# Designing a minibinder against an Acinetobacter DUF4435 protein

The target is a DUF4435 domain-containing protein from Acinetobacter, and the sequence used may cover just one domain. Its binding site combines exposed β-strands with neighbouring helices and loops. All structures and binding outcomes here come from computation, not from experiment.

Target sequence: MLYSYNISFQKFAENSLIQRDYIKARDIQLLISGGSDNLKHWVNYKLIETLQKPWAVFFDSDNDGQNCDKYQKNIETQKRYSHVVFHLTKKRECENYLHKNVISRITNGEVVFSPNDYADQKVLLHTELIKYIAVKKTNLIEKLWHTTTCEEIIESCTDVDGNNEFLEFINRIETHFSLHEDSKKTA

Starting binder: SKAEREDELIESINDLINELNDIIDELQAKGFSDEETLEAAEKTMKKKAKKLKEELSKFPVSLIHFMPN

Predicted complex (target, then binder):
Amino acid sequence: MLYSYNISFQKFAENSLIQRDYIKARDIQLLISGGSDNLKHWVNYKLIETLQKPWAVFFDSDNDGQNCDKYQKNIETQKRYSHVVFHLTKKRECENYLHKNVISRITNGEVVFSPNDYADQKVLLHTELIKYIAVKKTNLIEKLWHTTTCEEIIESCTDVDGNNEFLEFINRIETHFSLHEDSKKTA
Amino acid sequence: SKAEREDELIESINDLINELNDIIDELQAKGFSDEETLEAAEKTMKKKAKKLKEELSKFPVSLIHFMPN
């Protein structure tokens, strides 16, 4: 399960940047529908059509800063589904959005981690942190996200123009799914 | 409790998703050389997708399909 989006929904709602935590409220269900190649199979086998629910797509881009083939394939996929709310991460993957202060806090200041938008961040985090923390590999990313603050998400996800990538996606989802409501719907 | 029932429902939904992805992965590994095998797998996937629809109908939900690396 991808914890970056659960935490982003929670933290943005707690800080009044979105109306509510749409995941906790059960207005949105996140489905892990396989790797980047699986979307076309879900479409071609009519799986998405059969669910008959409003839907959107979120992709890890594989952007390595070198215009690699995986990144180009994901851009082409996004273009193919231009009629869908389809987000392709600007950084390589969700782990690249983890803030350096989260790393510093969990290591009590002993690791100074320089974020890189295009590195294989999952591998680097496990390599660097296993030296200082006896944490099971499968729980490390979850622990890092659970300790991330709203301000840290904002700082790591805001581009040079001041646009927050995750908040913009959530706002597009809110509009597309008509989630903005009066209080009568939530009781 | 409502929270416990919803957690069990989410677990059932995730199990169905994993089953669908497993079938897709198997088809990709074998290719599409046998039309009857492909047709049977597509029918199985459609049945599981209908079950997933039934489980999702218990929420007023919209879906985000996440495609991780």

The 69-residue binder has two helices and a C-terminal strand. This strand runs from Ser62 to Met67 and makes backbone hydrogen bonds on both sides, to target Asp27–Ser33 and Pro54–Asp60. The helices rest against target residues including Trp42, Tyr45, Leu47 and Leu51. Each round mutates the current lead, initially the starting binder, and is compared with it.

## Round 1: Met45 to Ala, Ile64 to His

With Met45 changed to Ala and Ile64 to His, predicted binding is far weaker. Met45 lay against target Tyr45 and Leu47, and Ile64 among target Ile28, Leu30, Phe169 and Ile173. The mutant cannot be placed reliably, so its contacts are unknown. Shrinking one hydrophobic side chain and making another polar could both be costly.

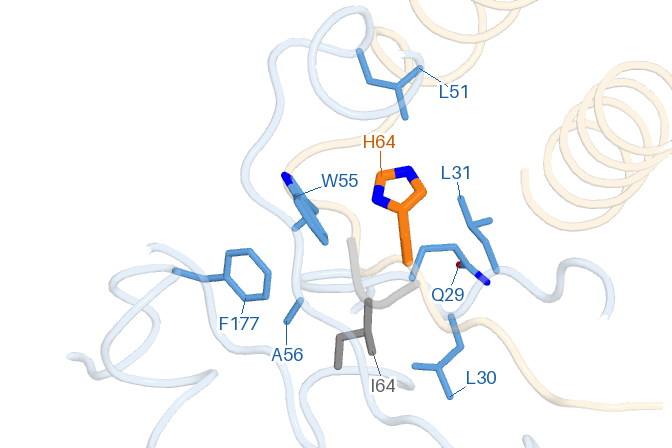
Ile64 to His near target Gln29, Leu30 and Leu31, with the old side chain gray, the new one orange and target residues blue. Throughout, dashed lines are the polar contacts of just the one model drawn; only those that persist from model to model count as bonds in the text.

## Round 2: Val61 to Ala, Ile64 to Tyr

Val61 becomes Ala and Ile64 becomes Tyr, and predicted binding falls sharply. Ala61 loses the contact with target Gln29. Tyr64 leaves the hydrophobic pocket for target Lys53 and Trp55, giving up its backbone bonds to Gln29 and Leu31. Binder Leu63 also loses its bond to target Ala56, suggesting disrupted strand pairing.

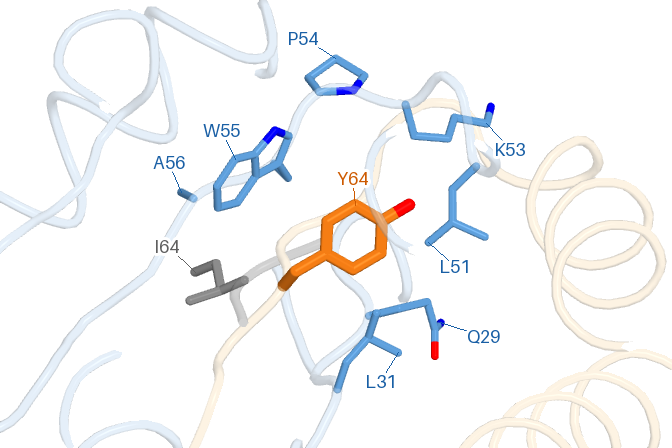
Ile64 to Tyr with target Gln29, Leu31, Lys53 and Trp55.

## Round 3: Pro60 to Asn

Replacing Pro60 with Asn makes predicted binding stronger. Either residue only grazes target Arg26 and Asp27, and binder Glu6 and Asp7 actually lose their salt bridges to Arg26, so the contacts do not explain the gain. Removing proline's rigid ring may ease the loop leading into the strand. This design becomes the current lead.

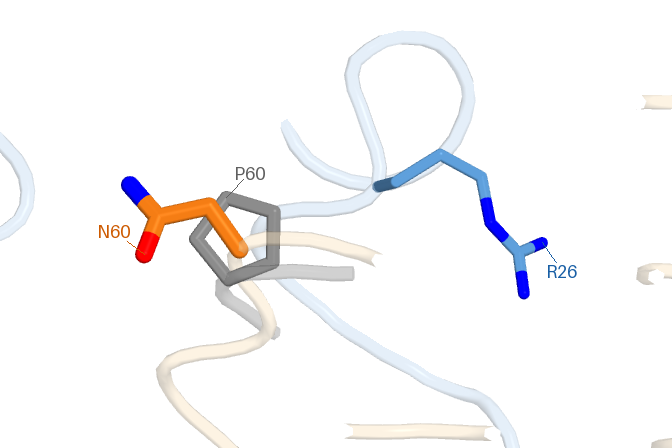
Pro60 to Asn beside target Arg26.

## Round 4: Lys30 to Glu, Lys51 to Pro

Lys30 to Glu together with Lys51 to Pro gives stronger predicted binding. Neither position contacts the target consistently, before or after, but the binder shifts. Its Glu6 and Asp7 regain salt bridges to target Arg26, and Glu6 hydrogen-bonds to target Gln29, while binder Leu20 leaves target Trp42.

The effect is probably indirect: proline tends to bend helices, and both mutations remove positive charge. Their contributions cannot be separated. Both join Asn60 in the current lead.

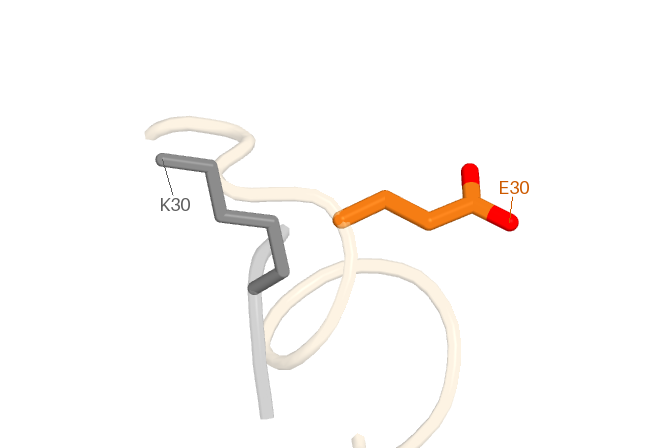
Lys30 to Glu, with the old binder laid onto the new pose and no target residue near enough to draw.

## Round 5: Leu63 to Thr, Ile64 to Tyr

Predicted binding is weaker when Leu63 becomes Thr and Ile64 becomes Tyr. Both keep their backbone bonds, but the shorter Thr63 no longer reaches target Lys53 or Trp55. Tyr64 trades target Ile173 and Phe177 for Leu30 and Phe58. A large ring with a hydroxyl may suit this nonpolar pocket poorly. The current lead stays.

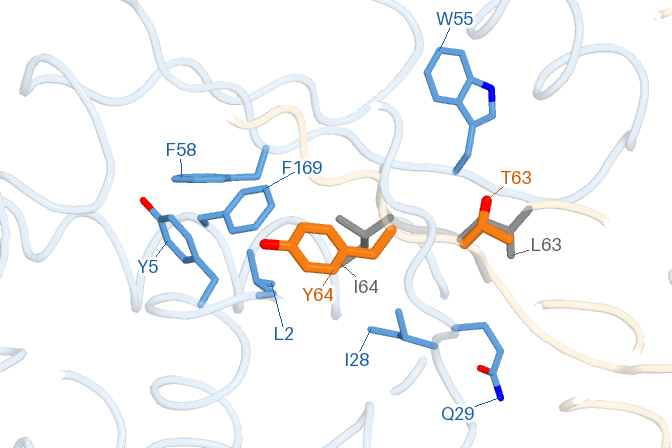
Leu63 to Thr and Ile64 to Tyr with target Ile28, Trp55, Phe58 and Phe169.

## Round 6: Gln28 to Glu, Leu38 to His

Changing Gln28 to Glu and Leu38 to His weakens predicted binding. Gln28 made little contact, whereas Glu28 hydrogen-bonds to target His41. His38 moves from target Leu39 and Trp42 to Tyr45 and Leu47. Binder Ile13 and Leu16 lose target Leu51 and Leu47, respectively, so poorer helix packing may outweigh the new bond.

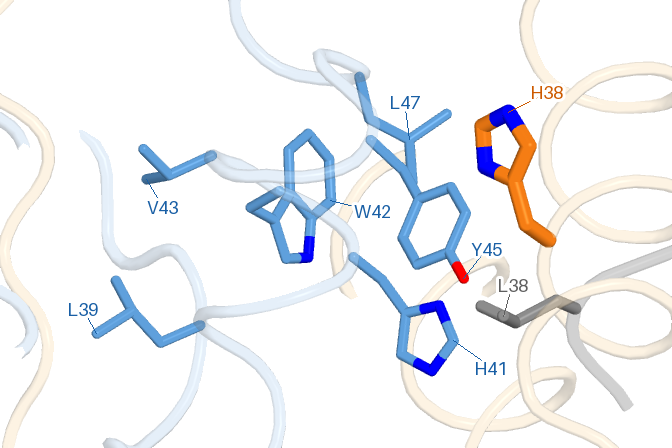
Leu38 to His with target Leu39, Trp42, Tyr45 and Leu47.

## Round 7: Asn69 to Met

Asn69 to Met leaves predicted binding about the same. The terminal Asn hydrogen-bonded to target Asp60, Asp62, Glu93 and Lys122, while Met merely brushes target Met1. Polar bonds at a chain end may add little because water competes for them. The mutation is not kept.

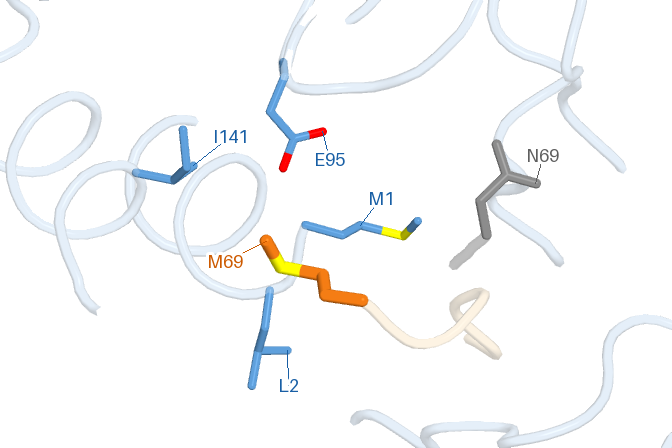
Asn69 to Met near target Met1, Leu2 and Glu95, with the old binder laid onto the new pose.

## Round 8: Ala3 to Ile

Ala3 becomes Ile, with no clear change in predicted binding. The larger side chain rests against target Arg26, which Ala hardly reached. Packing against a flexible, charged residue at the rim apparently adds little, and Ala3 stays.

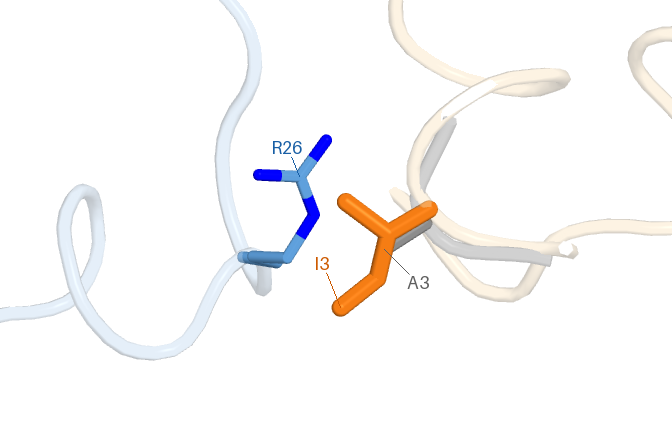
Ala3 to Ile beside target Arg26.

## Round 9: Phe59 to Tyr

With Tyr in place of Phe59, predicted binding is essentially unchanged. Both residues hydrogen-bond to target Lys53 through the backbone, which an added ring hydroxyl need not disturb. The current lead keeps Phe.

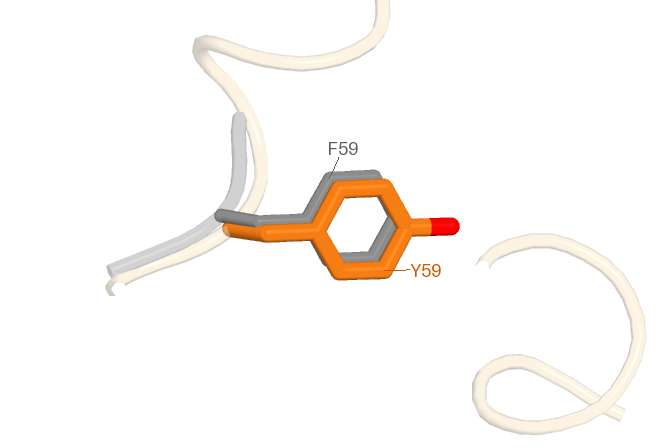
Phe59 to Tyr, with no target residue close enough to draw.

## Round 10: Leu63 to Trp, Ile64 to Phe

Leu63 to Trp and Ile64 to Phe produce weaker predicted binding. Trp63 keeps its packing partners but loses the backbone bond to target Ala56. Phe64 reaches target Tyr5, Leu30, Ala56 and Phe58 while leaving Ile28, Ile173 and Phe177. Adjacent bulky rings may distort the strand's fit, despite the new contacts.

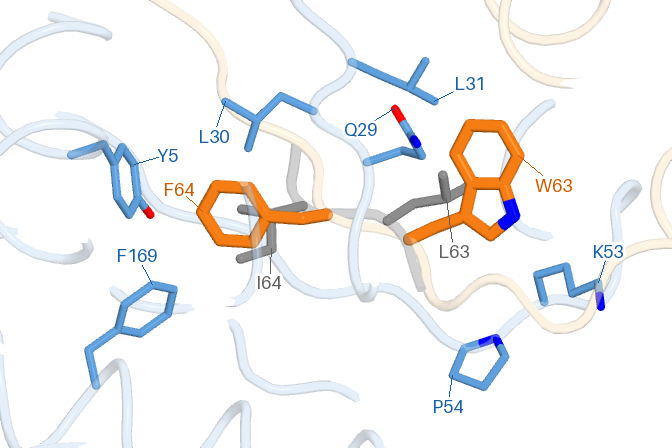
Leu63 to Trp and Ile64 to Phe with target Tyr5, Leu30, Leu31, Lys53 and Phe169.

## Round 11: Asp34 to Ile

Swapping Asp34 for Ile makes little difference to predicted binding. Asp34 sat against target Leu39, and Ile only skims it, although binder Gln28 gains contact there. This helix position does not seem to reward a hydrophobic side chain, and Asp is retained.

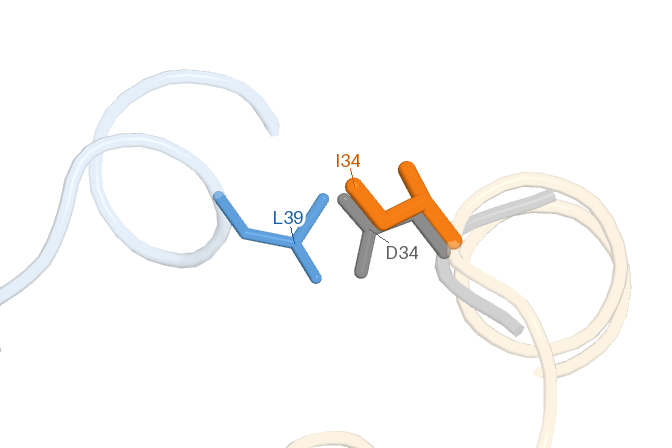
Asp34 to Ile beside target Leu39.

## Round 12: Leu38 to Gln, Leu63 to Asn

When Leu38 becomes Gln and Leu63 becomes Asn, predicted binding is much weaker. The binder shifts, and Gln38 exchanges target Leu39 and Trp42 for Tyr45. Asn63 drops its backbone bonds to target Pro54 and Ala56 and bonds to Asp27 and Gln29 instead. As in round 6, a polar residue at 38 accompanies lost helix contacts with target Leu47 and Leu51, though either mutation could be responsible.

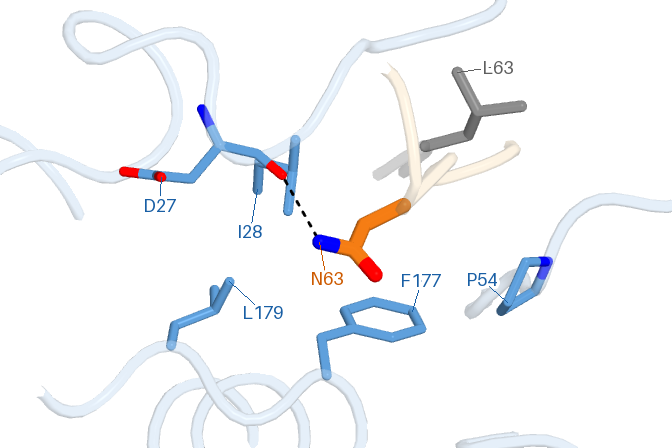
Leu63 to Asn with target Asp27, Ile28 and Phe177, the old binder laid onto the new pose.

## Round 13: Asp34 to Glu, Leu63 to Gly

Asp34 to Glu with Leu63 to Gly yields roughly unchanged predicted binding. Glu34 scarcely meets target Leu39. Gly63 loses the packing against target Leu31, Lys53 and Trp55 and pairs with Asp27 and Gln29, while binder Ile64 picks up target Leu31.

The strand apparently can settle into another register, so Leu63 is not indispensable, and its loss alone may not explain round 12. Neither mutation is kept.

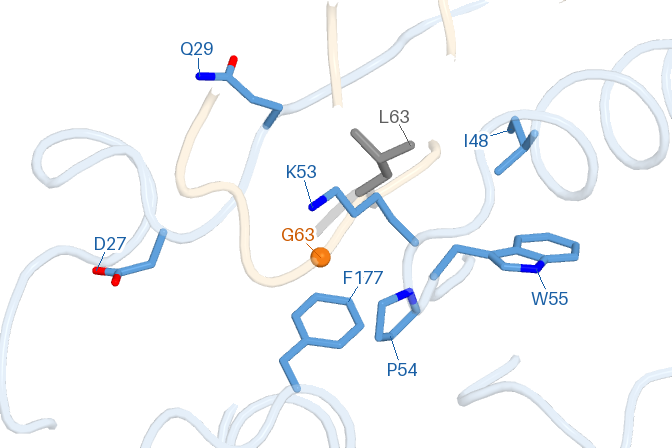
Leu63 to Gly with target Asp27, Gln29, Lys53 and Trp55.

## Round 14: Met67 to Leu

Predicted binding holds steady with Met67 changed to Leu. Contacts with target Ser33, His41 and Phe59 persist, as do backbone bonds to Phe58 and Asp60. A similarly sized aliphatic side chain seems to do the same job. Met67 remains.

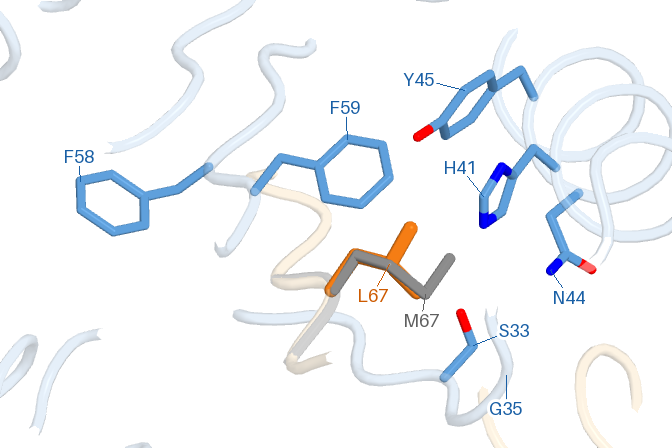
Met67 to Leu with target Ser33, His41 and Phe59.

## Round 15: Leu63 to Phe, Met67 to Phe

Putting Phe in place of both Leu63 and Met67 makes predicted binding weaker. Phe63 swaps target Trp55 for Gln29, and Phe67 adds target Gly34 and Val57. Binder Asn14 loses its packing on target Leu31 and its bond to the Ile32 backbone. The rings may crowd the neighbouring helix.

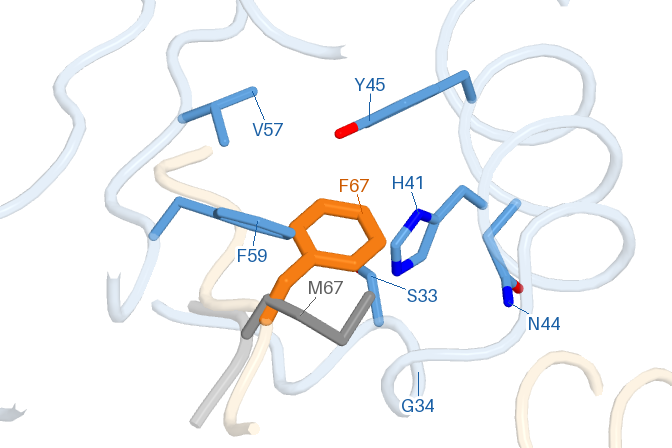
Met67 to Phe with target Ser33, Gly34, His41, Val57 and Phe59.

## Round 16: Glu42 to Phe, Leu63 to Tyr

Glu42 to Phe and Leu63 to Tyr cause a large drop in predicted binding. Phe42 gains packing against target His41, Tyr45 and Leu47 but cannot keep the salt bridge to Lys46. Tyr63 trades target Trp55 for Gln29, and binder Asn14 again loses its contacts. The missing charge pair and the added bulk may both contribute.

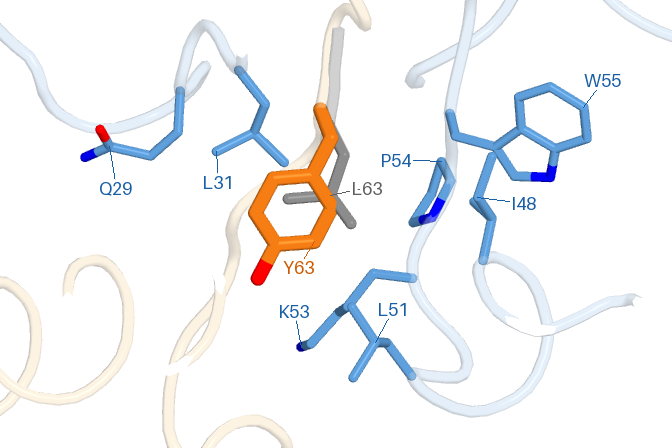
Leu63 to Tyr with target Gln29, Leu31, Lys53 and Trp55.

## Round 17: Ser62 to Asn, His65 to Leu

With Ser62 changed to Asn and His65 to Leu, predicted binding is about level. Asn62 adds a hydrogen bond to the backbone of target Asp27. Leu65 loses the bond to target Ser33 and contact with Ile48, but still packs against Leu31 and Tyr45. Intact strand pairing may explain the tolerance. The current lead is unchanged.

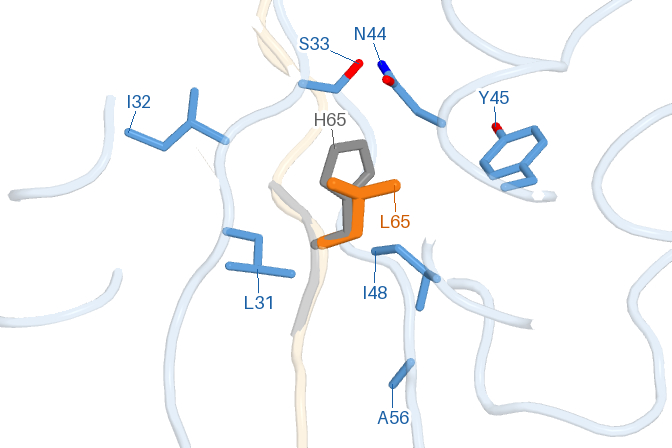
His65 to Leu with target Leu31, Ser33, Tyr45 and Ile48.

## Round 18: Ile13 to Tyr, Pro68 to Arg

Ile13 to Tyr combined with Pro68 to Arg gives weaker predicted binding. Tyr13 adds target Leu47 to its contacts with Leu31 and Leu51, but binder Asn14 and Ile17 lose target Leu31. Arg68 leaves target Met1 and forms salt bridges with Asp60 and Glu95, close to the positive Lys122. Charge repulsion or disturbed helix packing could offset those gains.

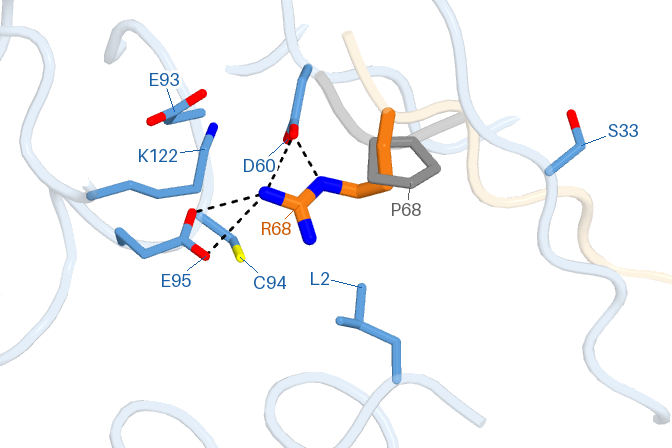
Pro68 to Arg with target Ser33, Asp60, Glu95 and Lys122.

## What this target wants from a binder

The best design comes from round 4 and carries Pro60 to Asn, Lys30 to Glu and Lys51 to Pro. Its modelled interface is confident, and its predicted binding is far stronger than the starting binder's.

Final binder: SKAEREDELIESINDLINELNDIIDELQAEGFSDEETLEAAEKTMKKKAKPLKEELSKFNVSLIHFMPN

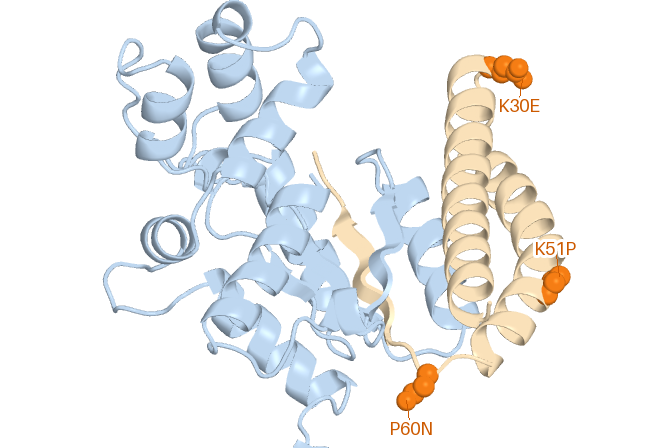
The final complex, with the target pale blue, the binder pale orange and side chains that differ from the start as orange spheres.

The predictions favor a strand at binder positions 62–67 that pairs with the target on both edges. Ile64 fills the hydrophobic pocket formed by target Ile28, Phe169, Ile173 and Phe177, and the unmutated Phe66 packs against target Tyr5, Leu30 and Phe58. Position 67 accepts Met or Leu, while Asn62 and Leu65 are tolerated together.

On the helices, the predictions favor aliphatic Ile13 and Leu38, against target Leu31 and Leu51 and target Leu39 and Trp42, respectively. Acidic residues complement the target's positive charges: binder Glu6 and Asp7 meet Arg26, and binder Glu42 meets Lys46. Binder positions 3, 34, 59 and 69 appear forgiving.

The predictions argue against aromatic rings at 63 or 64 and polar residues at 38, although all were tested alongside other mutations. They also show that more contact need not help: the retained mutations all lie at positions that hardly touch the target, and probably act through the binder's shape and placement.